Tuning a minibinder against adenosylcobinamide-phosphate guanylyltransferase

The target was adenosylcobinamide-phosphate guanylyltransferase from Eubacteriales, or possibly one domain of it: MIFIFGGKHQGKTTYALTQYGPKLNICDLATEKNLDNMYEADLIKNIQDGVSSLLQQEISPTNYFAANIDRLKHKILLGTEIGCGIVPLEQTKRIWRDETGRVYQILVSHAKVVERVWAGIAIRLKG

The starting design was a 63-residue minibinder: SNNGGPIELTDSERQRVLKSIRPQKKKISRKRLELFLKDFEEEVIDKKKFKKLEKEVYEIYDQ

Predicted structure:
Amino acid sequence: MIFIFGGKHQGKTTYALTQYGPKLNICDLATEKNLDNMYEADLIKNIQDGVSSLLQQEISPTNYFAANIDRLKHKILLGTEIGCGIVPLEQTKRIWRDETGRVYQILVSHAKVVERVWAGIAIRLKG
Amino acid sequence: SNNGGPIELTDSERQRVLKSIRPQKKKISRKRLELFLKDFEEEVIDKKKFKKLEKEVYEIYDQ
């Protein structure tokens, strides 16, 4: 598993396709709300939106990803950092930020490669 | 962390940045490198360590 994360609009998708593409089947969790569909993809983007979908279904995102982590072992996962420099005022947004962070820690611990992207430039953190 | 918490910029972290930049330098415009360094600096605690890293990054890039 490869996990790539960074701030919004930092060029994570372009970096991932340049580095690991070109022929990747992509699932975008910003538009795909049924997470069962992500297991058929090579690259899963917007993991933070998958966390939001699970919370709306009253499913623990931490328990979901921990239980299904082996099904992700050959995939590339992209996550946007939530609340960099801004703490959400709404409780729902604060829960989403905190749960997303916990999910990212699970992904980091199981990934063979972890990269963080700033301005399209990747820094390798693990692997 | 998921919120991009402060970076201490230890020697290990500094070497990780340099090792990551070296293979990418021919694919990175100077303008993009400047944006990276500006955003990275905001997360670094010790600005003196950052200035040393910045100089080293440009030395690698200009080779």

The site centered on target residues R116 to L125, two strands joined by a turn at A119 and G120, with loop residues such as Q10 and E81 nearby. The binder's first helix lay along target I123, R124 and L125, and its second covered target W118, A119 and I121. All structures and binding effects here, however plausible, were computed and not measured.

Each variant was compared with the parent sequence, meaning the best design up to that point. Mutations always refer to the binder.

The first variant combined N2S and E43I. N2, in the binder's opening loop, grazed target E81 and I82, while E43, in the second helix, formed a salt bridge with target R116 and a hydrogen bond to W118. Binding was predicted to be weaker than in the starting design, and no reliable pose emerged. Isoleucine can make neither of glutamate's polar interactions, which probably contributed.

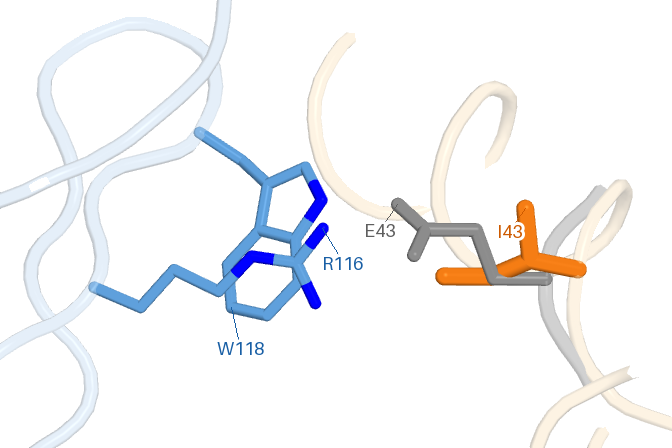
E43I, overlaid on the parent pose beside target R116 and W118, with the old side chain gray, the new one orange and target residues blue. Dashes in these pictures mark polar contacts in a single prediction; some don't hold up in repeat predictions, and the text doesn't count them.

R32N and F36M both altered the second helix, where R32 rested against target A119 and I121, and F36 against W118, I121 and I123. The pair impaired predicted binding and left the placement uncertain. Asparagine lacks arginine's reach and methionine lacks a broad, flat ring, so either may have covered this nonpolar patch less well.

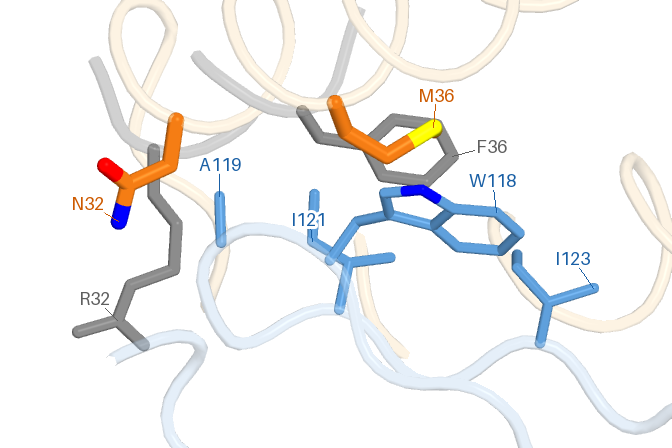
R32N and F36M with target W118, A119, I121 and I123.

Next came P23A and D39N. P23, in the first helix, had no lasting target contact, and D39, in the second, lightly touched target Q10 and W118. Together they produced much tighter modelled binding, and this variant became the parent sequence. A23 stayed clear of the target and N39 added a slight contact with A119. Elsewhere, binder R32 gained a hydrogen bond to the backbone of target A119, and binder L35 settled against the same residue. Replacing proline may have steadied the helix, and removing a charge may have made position 39 easier to bury, but the two effects could not be separated.

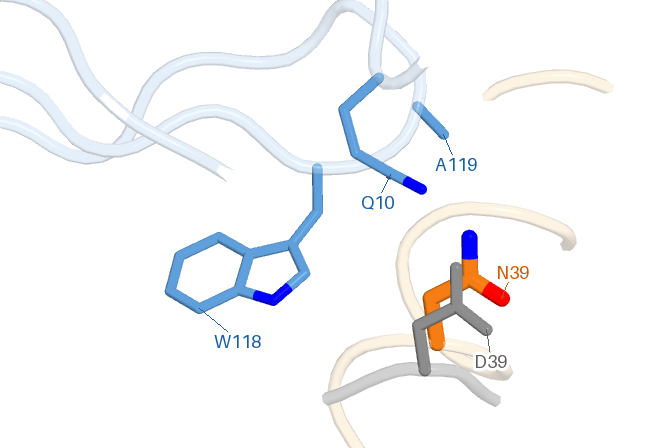
D39N near target Q10, W118 and A119.

N2Q was paired with R32Y. N2 now brushed target C84, while R32 bonded to the A119 backbone and lay against A119 and I121. The model expected binding to fall sharply and found no dependable pose. A rigid tyrosine ring may be a poor substitute for a flexible arginine that can follow the target's turn.

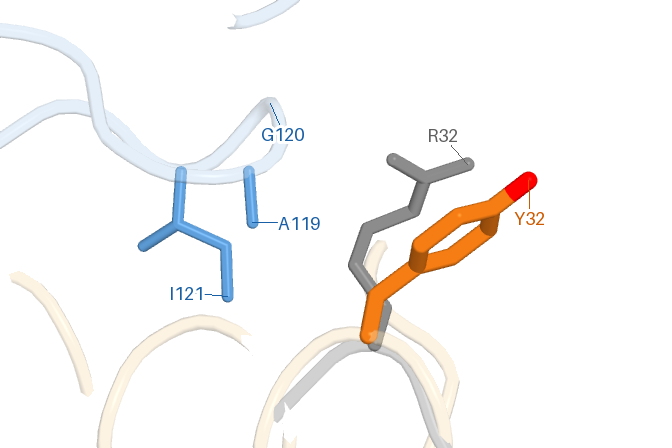
R32Y on the parent pose, with target A119, G120 and I121.

G4E changed a loop glycine that skimmed target E81 and R116, and Q24Y changed a first-helix glutamine hydrogen-bonded to the backbone of target A122. Compared with the parent sequence, this binder showed a large loss of predicted affinity and no clear placement. Tyrosine probably could not reproduce the amide's bond, and glutamate may have restricted the loop or been repelled by target E81.

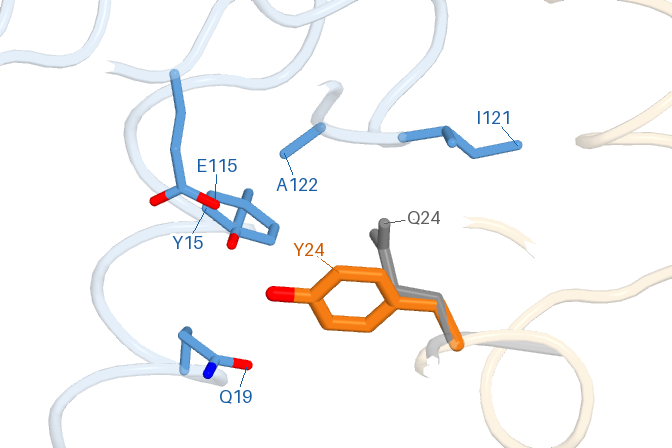
Q24Y on the parent pose, with target residues including I121 and A122.

R16A and E42A each trimmed a charged side chain. R16, in the first helix, lay against target L125, whereas E42, in the second, made no regular contact. Predicted binding was stronger in this variant, which became the parent sequence. A16 only grazed target I123 and R124, A42 remained out of contact, and binder E43 stopped packing against target W118. These contacts did not explain the gain, although alanine's preference for helices may have helped.

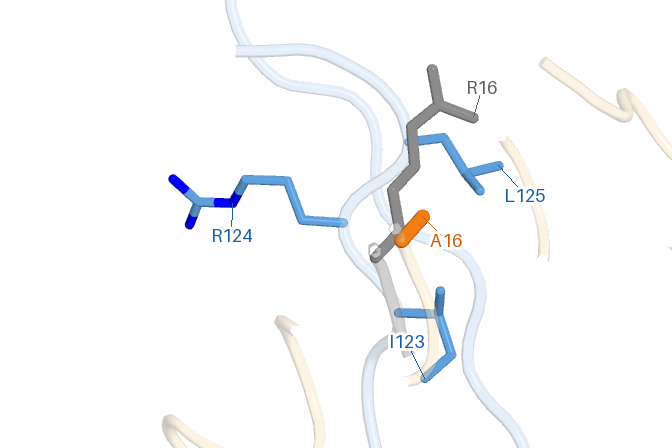
R16A beside target I123, R124 and L125.

F36W and F40A changed two aromatic residues of the second helix. F36 touched target W118, I121 and I123, and F40 also leaned on W118. The combination severely impaired modelled binding, with no trustworthy pose. The larger tryptophan may have crowded one position, while alanine would have stripped nonpolar cover from the other.

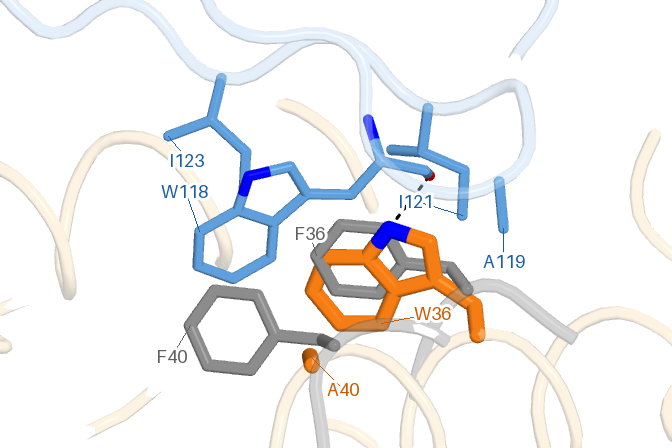
F36W and F40A with target W118, A119, I121 and I123.

E13M and R22A replaced first-helix residues that had no persistent contact with the target. They produced tighter predicted binding and were carried forward in a new parent sequence. The pose shifted, M13 reached target W118 and L125, and binder E43 packed against W118 again, while A22 made no steady contact. Methionine's flexible, nonpolar side chain plausibly extended the hydrophobic interface, though R22A may have contributed too.

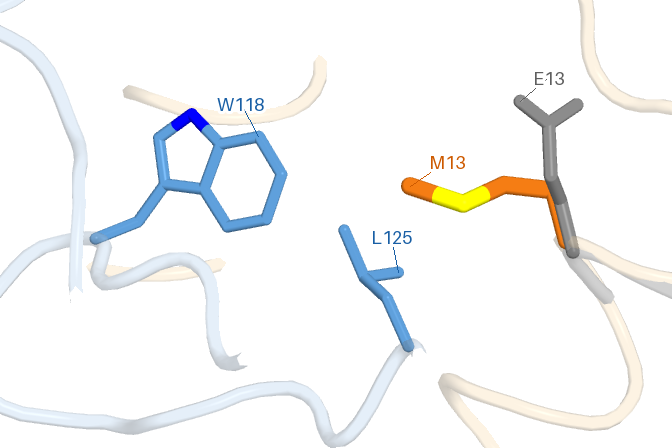
E13M with target W118 and L125.

The next variant carried N2V and Q24F. N2 had no stable contact in this parent, and Q24 still bonded to the backbone of target A122. Binding was expected to drop steeply, and the pose was unresolved. Phenylalanine has no side-chain group for that bond. Together with the earlier tyrosine variant, this suggested that position 24 suits an amide better than a ring.

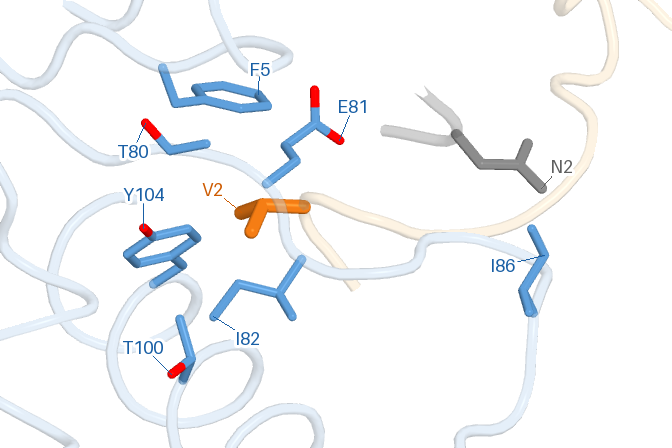
N2V on the parent pose, with target residues including E81, I82 and I86.

F40L and E43R both faced target W118. F40 packed against it, and E43 both packed against it and hydrogen-bonded to it, while also pairing with target R116. This binder showed a large loss of computed affinity. L40 still touched W118, but R43 formed a salt bridge with target E81 and put its positive charge close to R116. Binder N39 lost a hydrogen bond to target Q10 that it had made in the parent, while binder R32 regained its bond to the A119 backbone. Repulsion from R116 and the smaller leucine may have outweighed the new interactions.

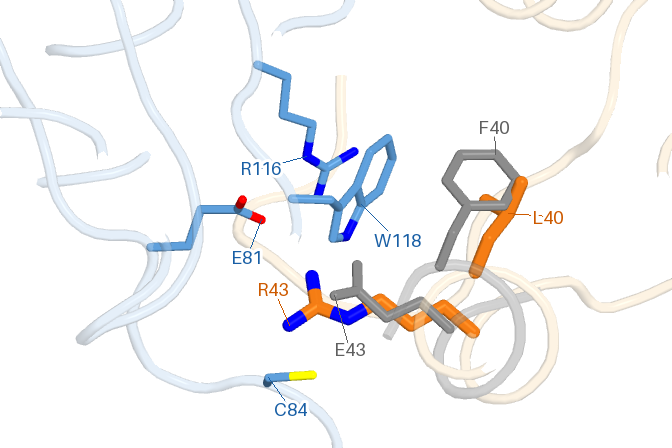
F40L and E43R with target E81, C84, R116 and W118.

L33I and L35F lay in the second helix, where L33 just reached target I121 and L35 rested on A119. Predicted binding was far weaker than in the parent sequence. Both new residues kept those contacts, binder I21 gained packing on target I121, and binder R32 bonded to the A119 backbone, but binder N39 again lost its bond to target Q10. The contacts hardly explained so large a drop. A bulkier ring or the branching of isoleucine may have disturbed the helix.

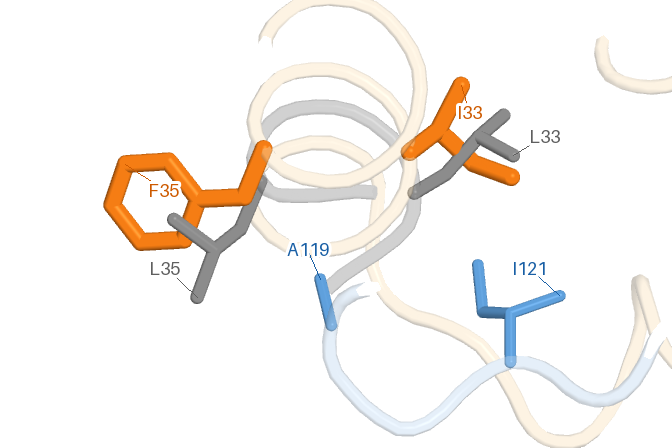
L33I and L35F near target A119 and I121.

N2D was tried with F36M. N2 was not in steady contact, whereas F36 sat among target W118, I121 and I123. The pair greatly impaired predicted binding and gave no convincing pose. Methionine at 36 had now accompanied a decline with two different partner mutations, suggesting that the ring's shape mattered as well as its hydrophobicity.

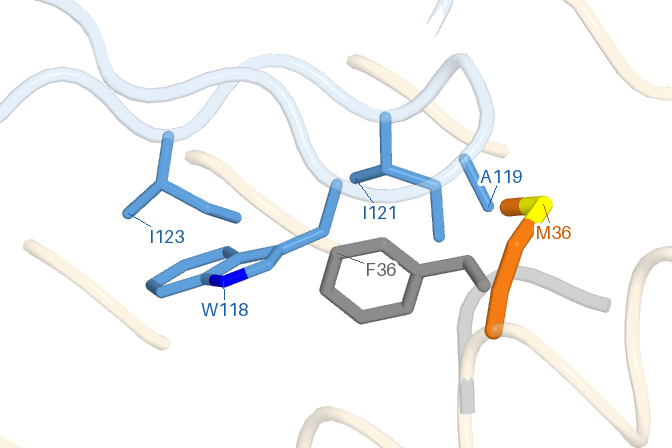
F36M with target W118, A119, I121 and I123.

S20R and R32M affected one helix each. S20 lay against target I123 and hydrogen-bonded to the backbone of R124, and R32 lay against I121. They produced much looser modelled binding, without a settled pose. Arginine may have been too large for serine's close approach to the strand, and methionine would lose arginine's ability to donate hydrogen bonds.

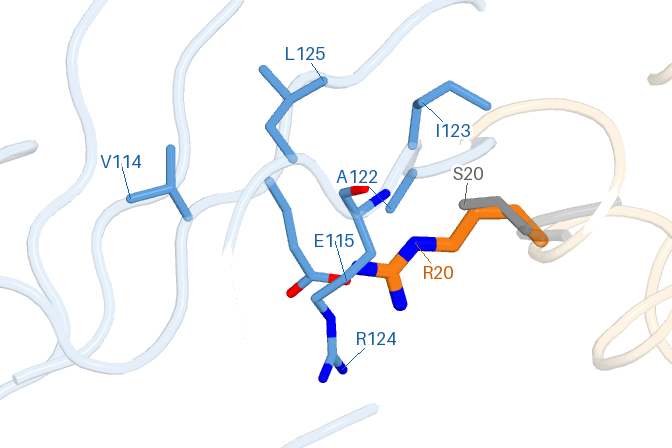
S20R on the parent pose, with target residues including A122, I123, R124 and L125.

P6S changed a loop proline with no regular target contact, and I21E changed a first-helix isoleucine that grazed target I121. The model expected binding to fall a long way and could not place the binder reliably. Such sparse contacts offered little explanation. A charge at a nonpolar position, or a floppier loop, may have unsettled the binder itself.

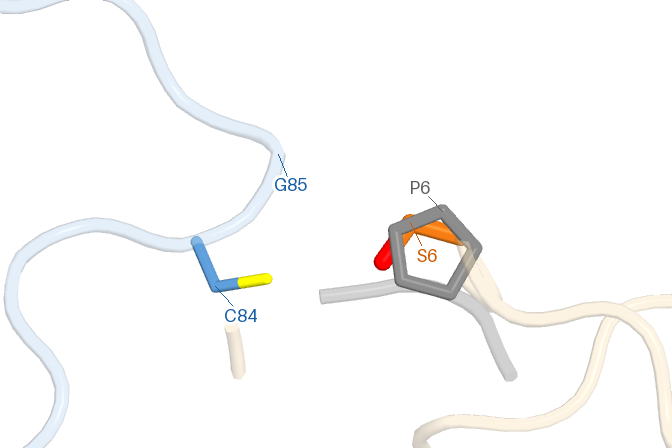
P6S on the parent pose, near target C84 and G85.

N2S returned, this time with F40R. N2 made no lasting contact, while F40 packed against target W118. The variant showed a large loss of predicted affinity and no well-defined pose. As with alanine and leucine at 40, losing the ring beside W118 was a likely cause, and arginine also added positive charge to a site containing target R116.

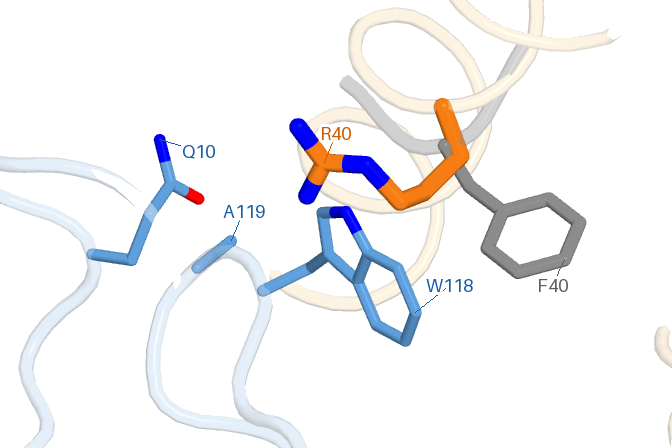
F40R on the parent pose, with target Q10, W118 and A119.

N2A was combined with E43D. N2 had no steady partner, and E43 held its salt bridge to target R116 along with its hydrogen bond and packing against W118. Predicted binding was stronger, making this variant the parent sequence. D43 kept both polar interactions but not the packing, and A2 lightly touched target G7 and K8. Binder I7 now packed against target R116, and binder N39 against W118. Unlike isoleucine or arginine, aspartate preserved the negative charge, and its shorter length may have let neighbors move closer, although N2A could share the credit.

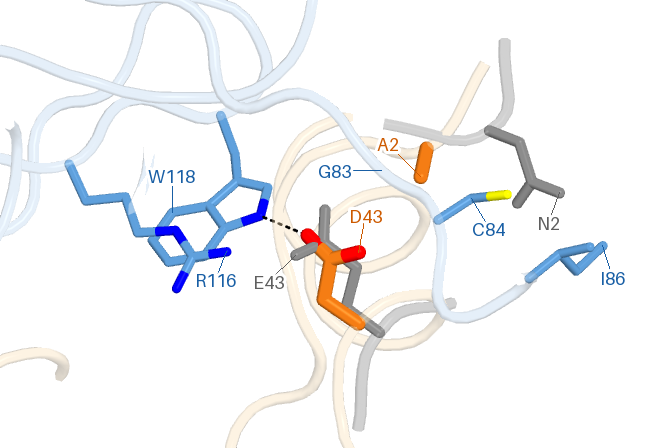
N2A and E43D with target residues including C84, R116 and W118.

A2F enlarged the alanine that brushed target G7 and K8, and F36Y added a hydroxyl to the ring lying against target W118, I121 and I123. Together they strongly impaired predicted binding, leaving no credible pose. The hydroxyl may have been hard to bury in that nonpolar patch, or phenylalanine may have been too bulky for the loop.

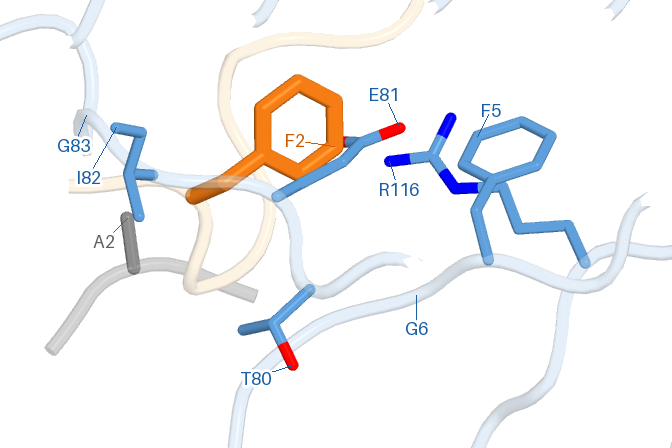
A2F on the parent pose, with target residues including G6, E81 and R116.

The best design overall carried N2A, E13M, R16A, R22A, P23A, D39N, E42A and E43D. It was predicted to bind far better than the starting design, with a confidently modelled interface.

Its sequence was: SANGGPIELTDSMRQAVLKSIAAQKKKISRKRLELFLKNFEADVIDKKKFKKLEKEVYEIYDQ

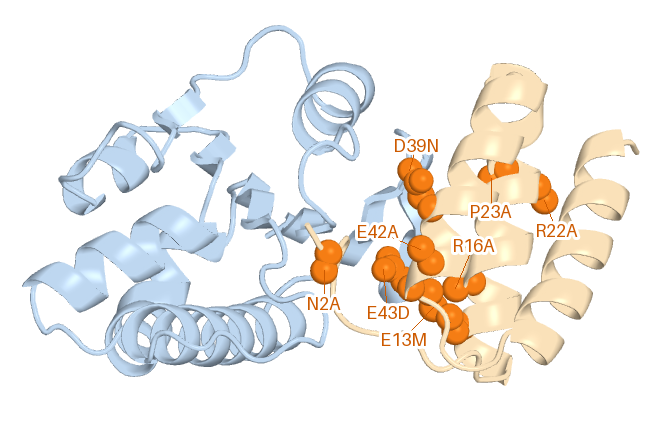
The final complex, with the target pale blue, the binder pale orange and side chains that differ from the start as orange spheres.

For this target, the predictions favored nonpolar cover over W118, I121, I123 and L125. Binder F36 and F40 supplied aromatic rings at the center, with methionine at 13 and I7, V17, I28 and L35 around them. Polar partners bordered that core: a small serine at 20 for the target's R124 backbone, glutamine at 24 for the A122 backbone, arginine at 32 for the A119 backbone, neutral asparagine at 39 for Q10, and an acid at 43 for R116 and W118. In the opening loop, binder N3 also bonded to target Q10, and the G5 backbone to target E81 and R116. Alanine was accommodated at the peripheral binder positions 2, 16, 22, 23 and 42.

The predictions disfavored variants that replaced F36, F40 or R32, put a ring at 24 or 35, enlarged S20, charged position 21, or swapped the acid at 43 for a nonpolar or positive residue. Because every mutation was tested alongside another, these preferences are inferences, best supported where several variants agreed.